# Shaping a minibinder for LpoB

The target was penicillin-binding protein activator LpoB from Thermodesulfobacteriales: MMESYLREGVDTTYIKKVAVLKFENNSQDNYAAERLRNITMTEILSLGLFDVVDKAMVDVVLEEQMVGEKVSLDKSTLRRIAKKLGVQALVVGAVDAYEENRDGSYTYPVVALTLRLIDGASGEVIWQASGTASGYSTSGRLFGLRPKDFTQVSFDLVERLLKTLK

The starting design was an 84-residue minibinder: DEEFVFKNIRELVEFMKKNGLKTEEDLEKFLKGFFAALKAQLSGEDFRRAMREFARLVAEEMDEEGQAKKMDLFLKAFASVESQ

Computed backbone of the complex, before any changes:
């Protein structure tokens, strides 16, 4: 179940540096949002997309704006954050699933994530991608091989989502 | 060099885990220097692949607090050497 949407005509060449905000956590795993945030920052750097603001600096600014873990996409707040951090764009996300599913005795991780790229000056979303990935494989189930773990699934999902950025 | 010779990324991650009792400031400085040296010797693609592997190994740690601290140090060092 993979769906990704890219806003047509998006030009990101003006973006040098981004801030990756705290992610919304809609899963039952209390650590999932920070794990996916860290993986997203890693993959942004690894793909050579943008420079990334130090997470501690981002979190200080988020605390100053009284923004909780449930980050709403209020344009005025997003513009203030981007201006304070000196970035051209913000990255926000929501973890929609971070859980194990079962097919008989075969258990496998499922990760679902939505990422948004937000223009810092306007607070407008210029790119969004969402997807679901799992560690399931037919050959793994049939031959008793271990599925991909949460880490592998998460890195692969984030990379796939970020690669739709054009 | 005889002080910090590592055969692979896994060995470096193990060193970082065992030195987590030392100051995080010292580990951060060490990582920045090491990543800068790797970046100078590897192609951009090979360097980024090595960093992704480092992140994967750190993310495999089962201690959530230890993982979070190590990821923070890693991201700080990686972002530092990627920014001018």
């Amino acid at each position: 179940m993979m769906e990704s949407y890219l806003r047509e005509g998006v030009d990101t060449t003006y973006i040098k540096k981004v801030a990756v905000l705290k992610f919304e956590n809609n899963s039952q795993d209390n650590y999932a949002a920070e794990r996916l945030r860290n993986i997203t920052m890693t993959e942004i750097l690894s793909l050579g997309l943008f420079d990334v603001v130090d997470k501690a600096m981002v979190d200080v600014v988020l605390e100053e704006q009284m923004v909780g873990e449930k980050v709403s996409l209020d344009k005025s707040t997003l513009r203030r954050i981007a201006k304070k951090l000196g970035v051209q764009a913000l990255v926000v996300g929501a973890v929609d699933a971070y859980e194990e599913n079962r097919d008989g005795s075969y258990t496998y991780p499922v990760v679902a994530l939505t990422l948004r790229l937000i223009d810092g000056a306007s607070g407008e979303v210029i790119w969004q991608a969402s997807g679901t990935a799992s560690g399931y494989s037919t050959s793994g189930r049939l031959f008793g091989l271990r599925p991909k773990d949460f880490t592998q699934v998460s890195f692969d999902l984030v990379e796939r989502l970020l690669k739709t950025l054009k | 060099d005889e002080e910090f010779v590592f055969k692979n990324i896994r060995e470096l991650v193990e060193f970082m885990k065992k030195n987590g009792l030392k100051t995080e400031e010292d580990l951060e400085k060490f990582l920045k220097g090491f990543f800068a040296a790797l970046k100078a010797q590897l192609s951009g693609e090979d360097f980024r692949r090595a960093m992704r592997e480092f992140a994967r190994l750190v993310a495999e740690e089962m201690d959530e607090e230890g993982q979070a601290k190590k990821m923070d140090l890693f991201l700080k060092a990686f972002a530092s050497v990627e920014s001018q």

Binder helices 3 and 4 lay across a mostly helical site on LpoB. There, the target's hydrophobic I39, M41, L45 and F155 sat among polar residues, the basic R35 and K55, and acids including E43, D51 and D149.

All structures and binding outcomes here were predicted by computer, and none was measured. A script chose each variant's mutations and applied them to the current lead, the best binder so far.

## 1. R52W, L75F, E82S

On helix 3, R52 salt-bridged target E43 and touched F155. On helix 4, L75 covered target N38, M41 and T42, while E82 grazed target L45 and D51.

The variant ranked far worse, with no reliable pose. A lost salt bridge or crowding by the aromatic rings could have been responsible.

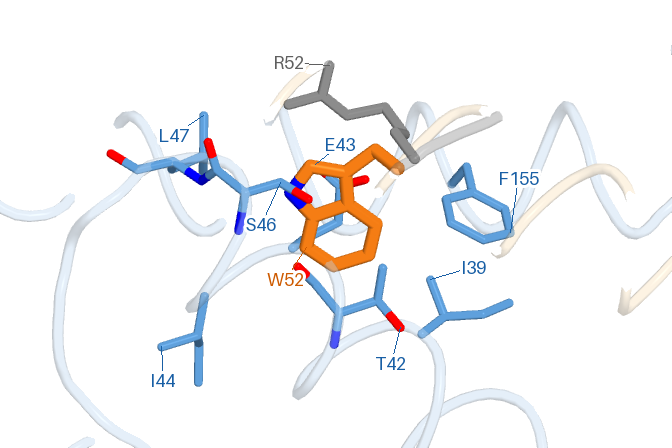
R52W overlaid on the earlier pose near target E43 and F155, with the old side chain gray, the new one orange and target residues blue. Only one of the repeated predictions is pictured each time, with dashes for its possible hydrogen bonds; the description keeps to bonds found in a majority of the models.

## 2. A59V, E60R, A68L

On helix 3, A59 brushed target T151 and F155, and E60 faced another acid, target D149. A68 on helix 4 had no stable contact.

This combination ranked far better and became the current lead. V59 nestled against target R35, I39, T151 and F155, R60 salt-bridged target D149, and L68 reached target Y31 and E34. Fuller packing and turning repulsion into attraction probably helped, though no mutation was isolated.

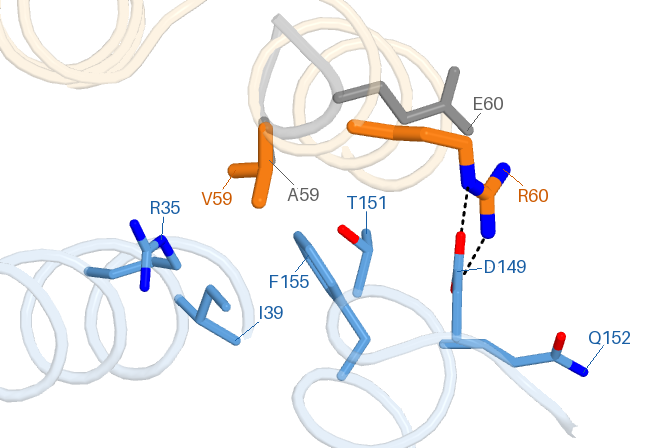
A59V and E60R beside target R35, I39, D149, T151 and F155.

## 3. D72Y, F78P

On helix 4, D72 paired with target K55, and F78 rested on target L45 and S46.

The result ranked far worse and could not be placed confidently. Proline, lacking a backbone hydrogen-bond donor, may have disrupted the helix, and tyrosine could not supply the salt bridge.

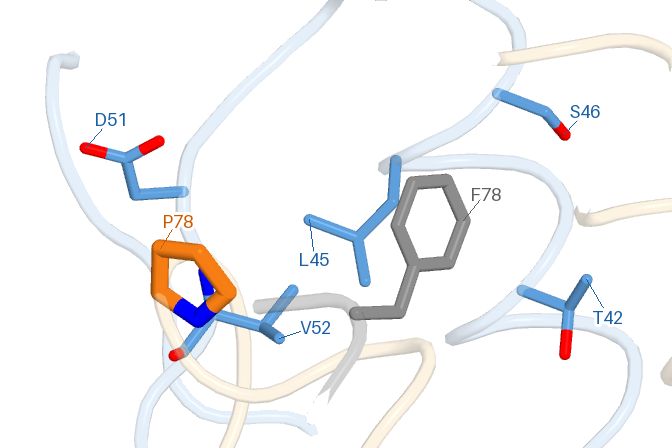
F78P overlaid on the earlier pose near target L45 and S46.

## 4. A55G, Q67Y

A55 sat against target T42 and F155, while Q67 hydrogen-bonded to target R35.

The pair ranked worse. Y67 leaned on target R35 and hydrogen-bonded to N38, but G55 hardly reached the surface. Glycine may have cost both packing and helix stability.

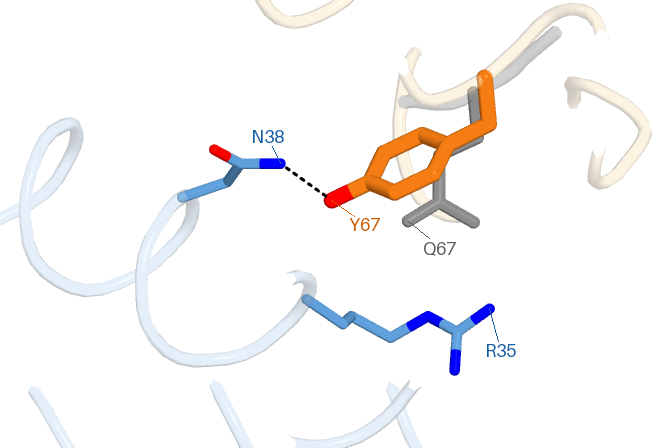
Q67Y beside target R35 and N38.

## 5. R52L, R56K, F74M

In the current lead, R52 salt-bridged target E43, D156 and E159. R56 touched target F155, and F74 met target T42.

These mutations ranked far worse. L52 kept packing but lost the salt bridges, K56 touched target T151 and F155, and M74 only grazed target T42. Removing a positive charge from an acidic patch was a plausible cause.

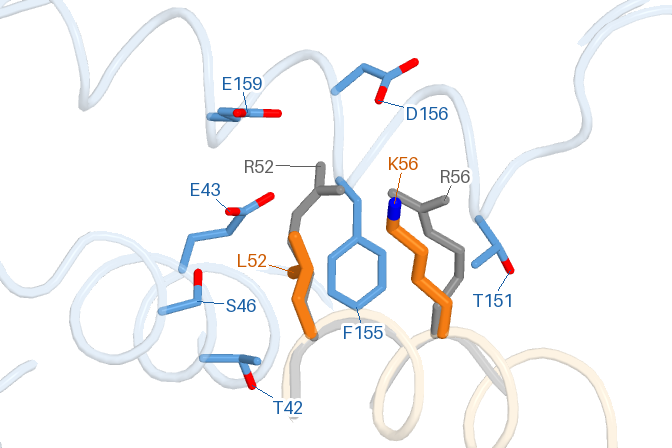
R52L and R56K near target E43, F155, D156 and E159.

## 6. A55I, V59F, M71F

A55 and V59 both lay against target F155, and M71 touched target N38.

The bulkier set ranked far worse. F59 and F71 kept their partners, but I55 lost target F155, and binder E64 and L68 lost target Y31. The extra volume may have pushed the helices out of a snug fit.

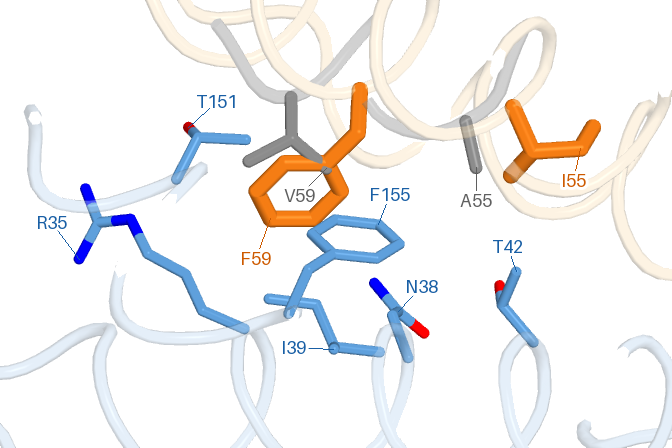
V59F and A55I near target I39, T42 and F155.

## 7. V59D, L75V, K76Y

V59's partners included target I39, L75's included target T42, and K76 lay against target D54.

This variant ranked worse. D59 gained a salt bridge to target R35 and a hydrogen bond to T151, but lost I39. Binder V75 and F74 lost target T42, while Y76 kept its partner. The polar gains apparently did not repay the lost packing.

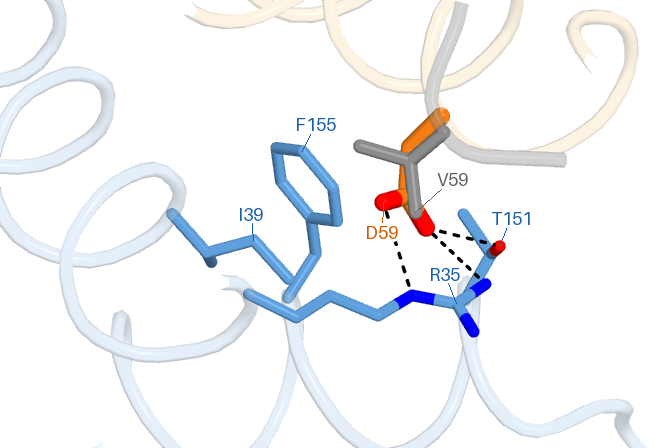
V59D among target R35, I39, T151 and F155.

## 8. R48K, R60E

On helix 3, R48 touched target S46, and R60 paired with target D149.

Together the mutations ranked worse. K48 kept its contact, but E60 again put acid beside acid, and binder R52 lost its bridge to target D156. The charge reversal was the likelier cause.

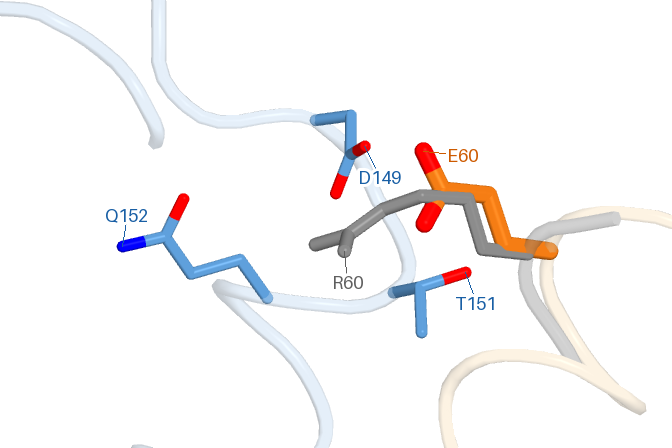
R60E beside target D149, T151 and Q152.

## 9. M16L, S83R

M16 on helix 1 had no lasting target contact, and S83, near the end of helix 4, skimmed target D51.

The variant ranked better and took over as the current lead. R83 salt-bridged target D51 and hydrogen-bonded to the backbone of target V52, which probably outweighed its closeness to the positive target K17. L16 stayed off the interface, though it could have contributed indirectly.

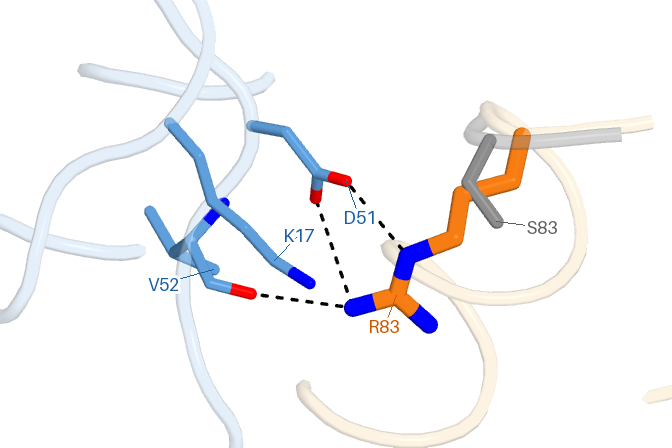
S83R near target K17, D51 and V52.

## 10. N8Q, R56F, Q67E

N8 on helix 1 was off the interface, R56 rested on target F155, and Q67 only brushed target R35 in this comparison.

Ranking better, this became the current lead. F56 spread over target T151, Q152 and F155, E67 salt-bridged target R35, and Q8 gained no contact. Aromatic packing, charge pairing or both could explain the gain.

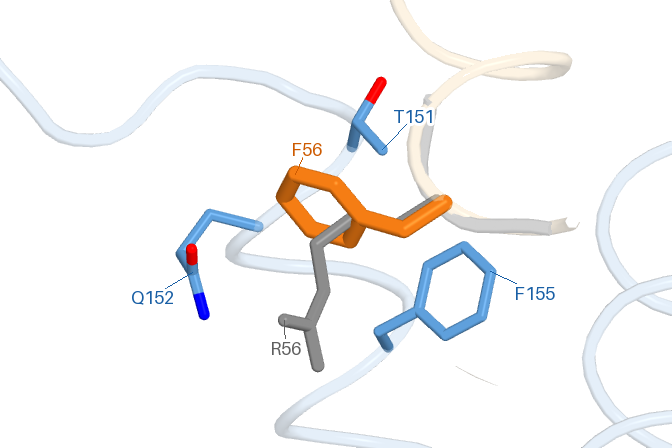
R56F beside target T151, Q152 and F155.

## 11. L12A, G20K, F56R

Neither L12 on helix 1 nor the loop residue G20 engaged LpoB, whereas F56 covered target T151, Q152 and F155.

The trio ranked worse, although R56 salt-bridged target E43, D156 and E159. It gave up target T151 and Q152, and binder V59 lost target I39. Packing may have mattered more than charge here, or L12A and G20K may have unsettled the fold.

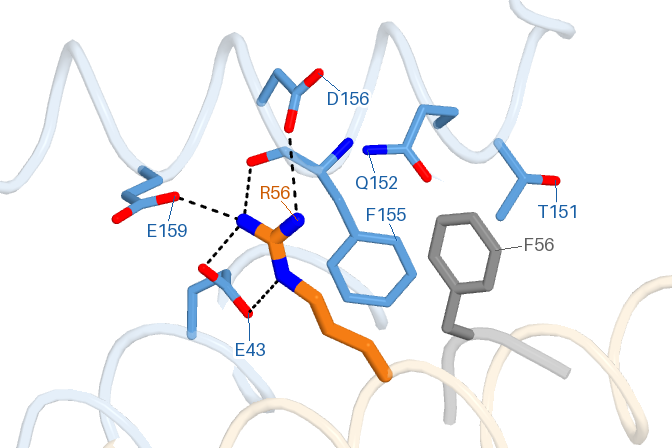
F56R near target E43, F155, D156 and E159.

## 12. E24A, F56R, A79I

E24 on helix 2 had no steady partner, F56 held the patch around target F155, and A79 touched target L45.

This set ranked far worse, and the pose shifted. R56 now paired with target E43 in place of binder R52, while I79 made only glancing contacts. The arginines may have competed for one acid.

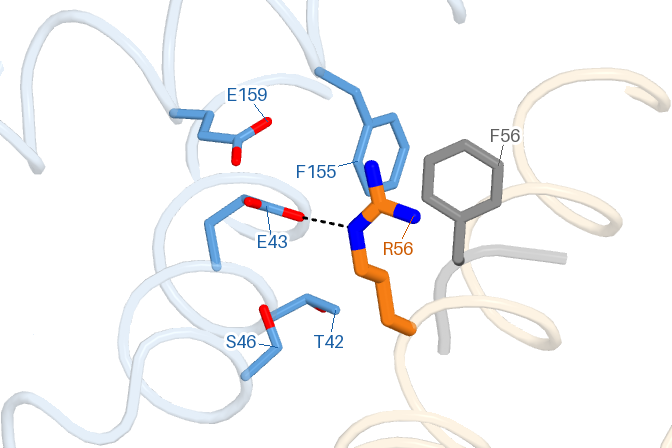
F56R near target T42, E43 and F155, with the old binder overlaid on the new pose.

## 13. D1N, E65K

Neither the terminal D1 nor E65, early in helix 4, consistently touched LpoB.

The variant nevertheless ranked far worse. The new residues also lacked contacts, yet helix 3 changed partners, with R52 losing its packing against target E43 and A55 leaving target T42. Direct contacts did not explain this rearrangement.

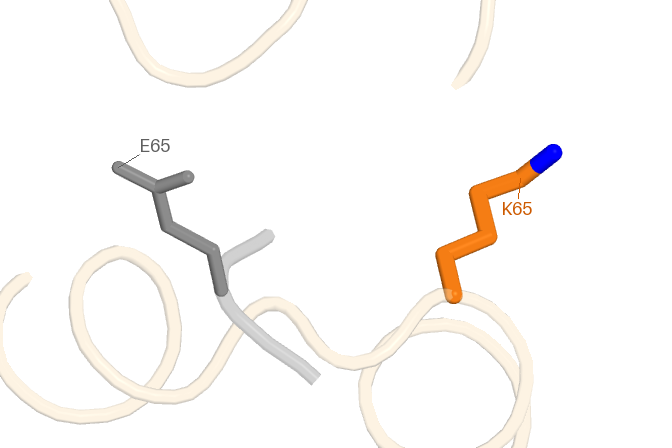
E65K with the old binder overlaid on the new pose and no target residue near enough to draw.

## 14. R48K, V59I, E64L

R48 touched target S46, V59 sat among target R35, I39, T151 and F155, and E64 met target Y31.

The ranking hardly moved, so the current lead stayed. All three replacements kept those partners, suggesting room for similar side chains at 48 and 59 and little need for an acid at 64.

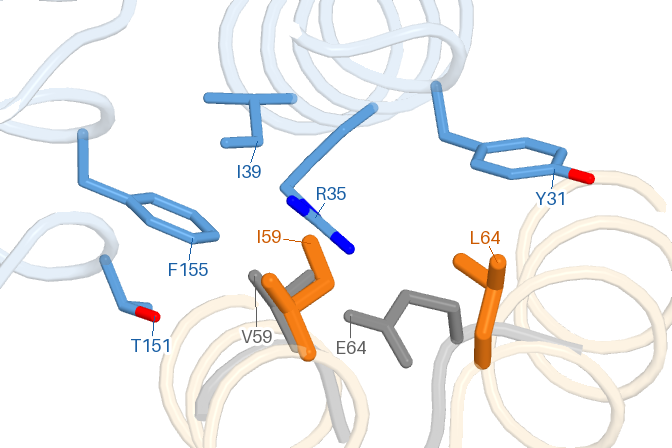
V59I and E64L near target Y31, R35, I39 and F155.

## 15. R60K, E67M, K76F

R60 and E67 salt-bridged target D149 and R35 respectively, and K76 touched target D54.

This variant ranked about level and was not kept. K60 preserved its bridge, F76 kept its contact, and M67 lay against target R35 without a bridge. Either positive side chain seemed adequate at 60, and the charge at 67 looked dispensable.

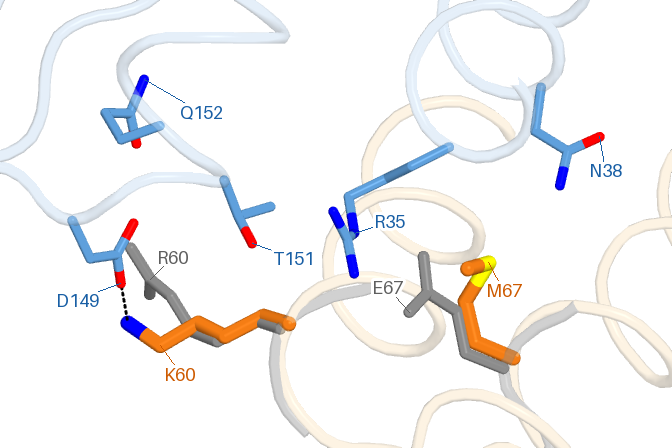
R60K and E67M near target D149, T151 and R35.

## 16. E64K, E65S, K76F

On helix 4, E64 touched target Y31, E65 had no stable partner, and K76 met target D54.

The combination ranked far worse. K64 lost its contact, F76 kept its own, and helix 3 again changed partners. Acids often stabilize the start of a helix, so removing both may have hurt, as might lysine near target R35.

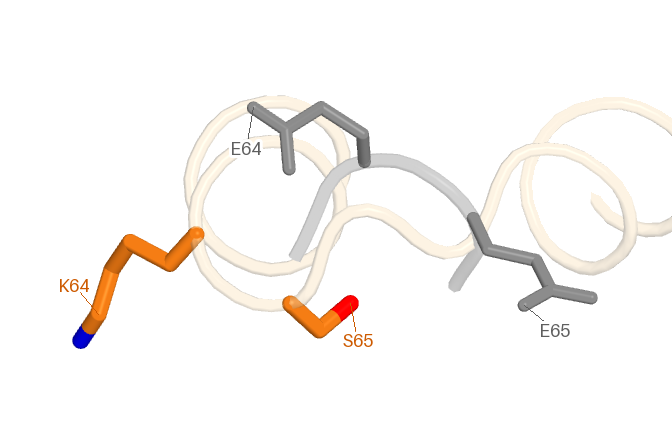
E64K and E65S with the old binder overlaid on the new pose and no target residue near enough to draw.

## 17. E64G, A79I

E64 rested on target Y31, and A79 on target L45.

The pair ranked about the same, leaving the current lead in place. G64 barely reached its partner, I79 moved to target V52, and binder R83 lost its bridge to target D51. The new packing may have offset these losses.

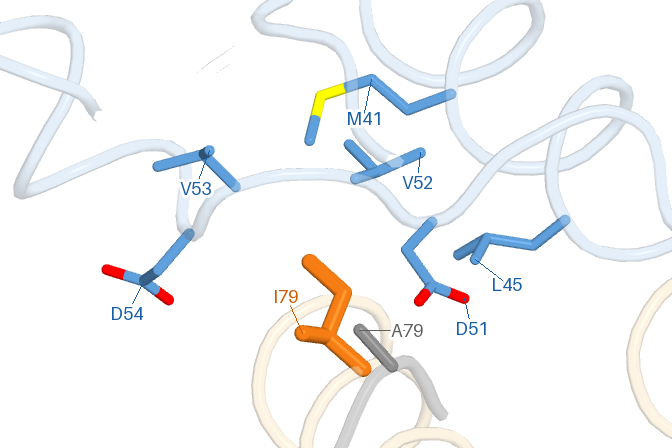
A79I near target L45, D51 and V52.

## 18. V59A, M71I, A79E

V59 lay against target I39 and F155, M71 against target N38, and A79 against target L45.

The variant ranked far worse and had no dependable pose. Less packing at 59, a beta-branched residue within helix 4 or an acid beside leucine could each have contributed.

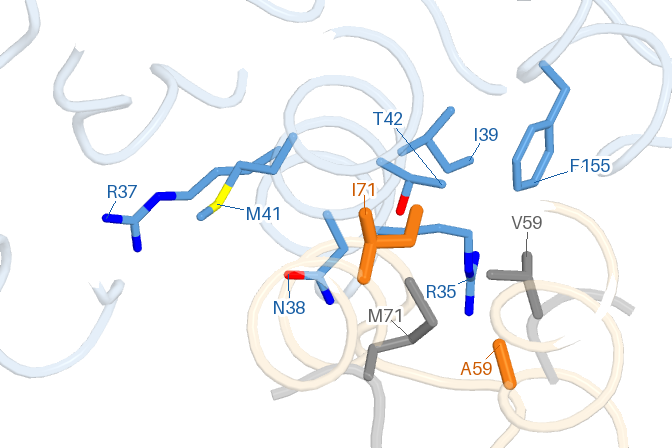
V59A and M71I overlaid on the earlier pose near target N38, I39 and F155.

## What LpoB wants from a binder

The best design was variant 10, which carried N8Q, M16L, R56F, A59V, E60R, Q67E, A68L and S83R. It ranked far better than the start and had a confidently predicted interface.

Its sequence was: DEEFVFKQIRELVEFLKKNGLKTEEDLEKFLKGFFAALKAQLSGEDFRRAMREFAFLVVREMDEEGELKKMDLFLKAFASVERQ

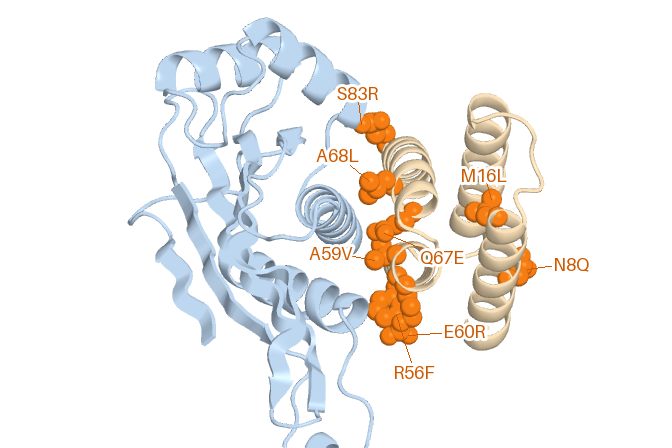
The final complex, with the target pale blue, the binder pale orange and side chains changed from the start as orange spheres.

Because mutations came in groups, preferences at single positions remain inferences. On helix 3, the predictions favored closely fitted hydrophobic residues around target F155: alanine at 55, phenylalanine at 56, and valine or isoleucine at 59. On helix 4, they favored a nonpolar face of L68, M71, F74, L75 and F78, running from target Y31 past T42 to L45.

Around that core, they favored positive side chains at binder positions 52, 60 and 83, facing target E43, D149 and D51 respectively. Positions 48, 67 and 76 appeared more tolerant.

The predictions argued against acids at 59 or 60, hydrophobic replacements for R52, enlarging 55, 59 and 71 together, and proline within helix 4. They also favored keeping binder E65: it had no steady target contact, yet both variants that replaced it ranked far worse.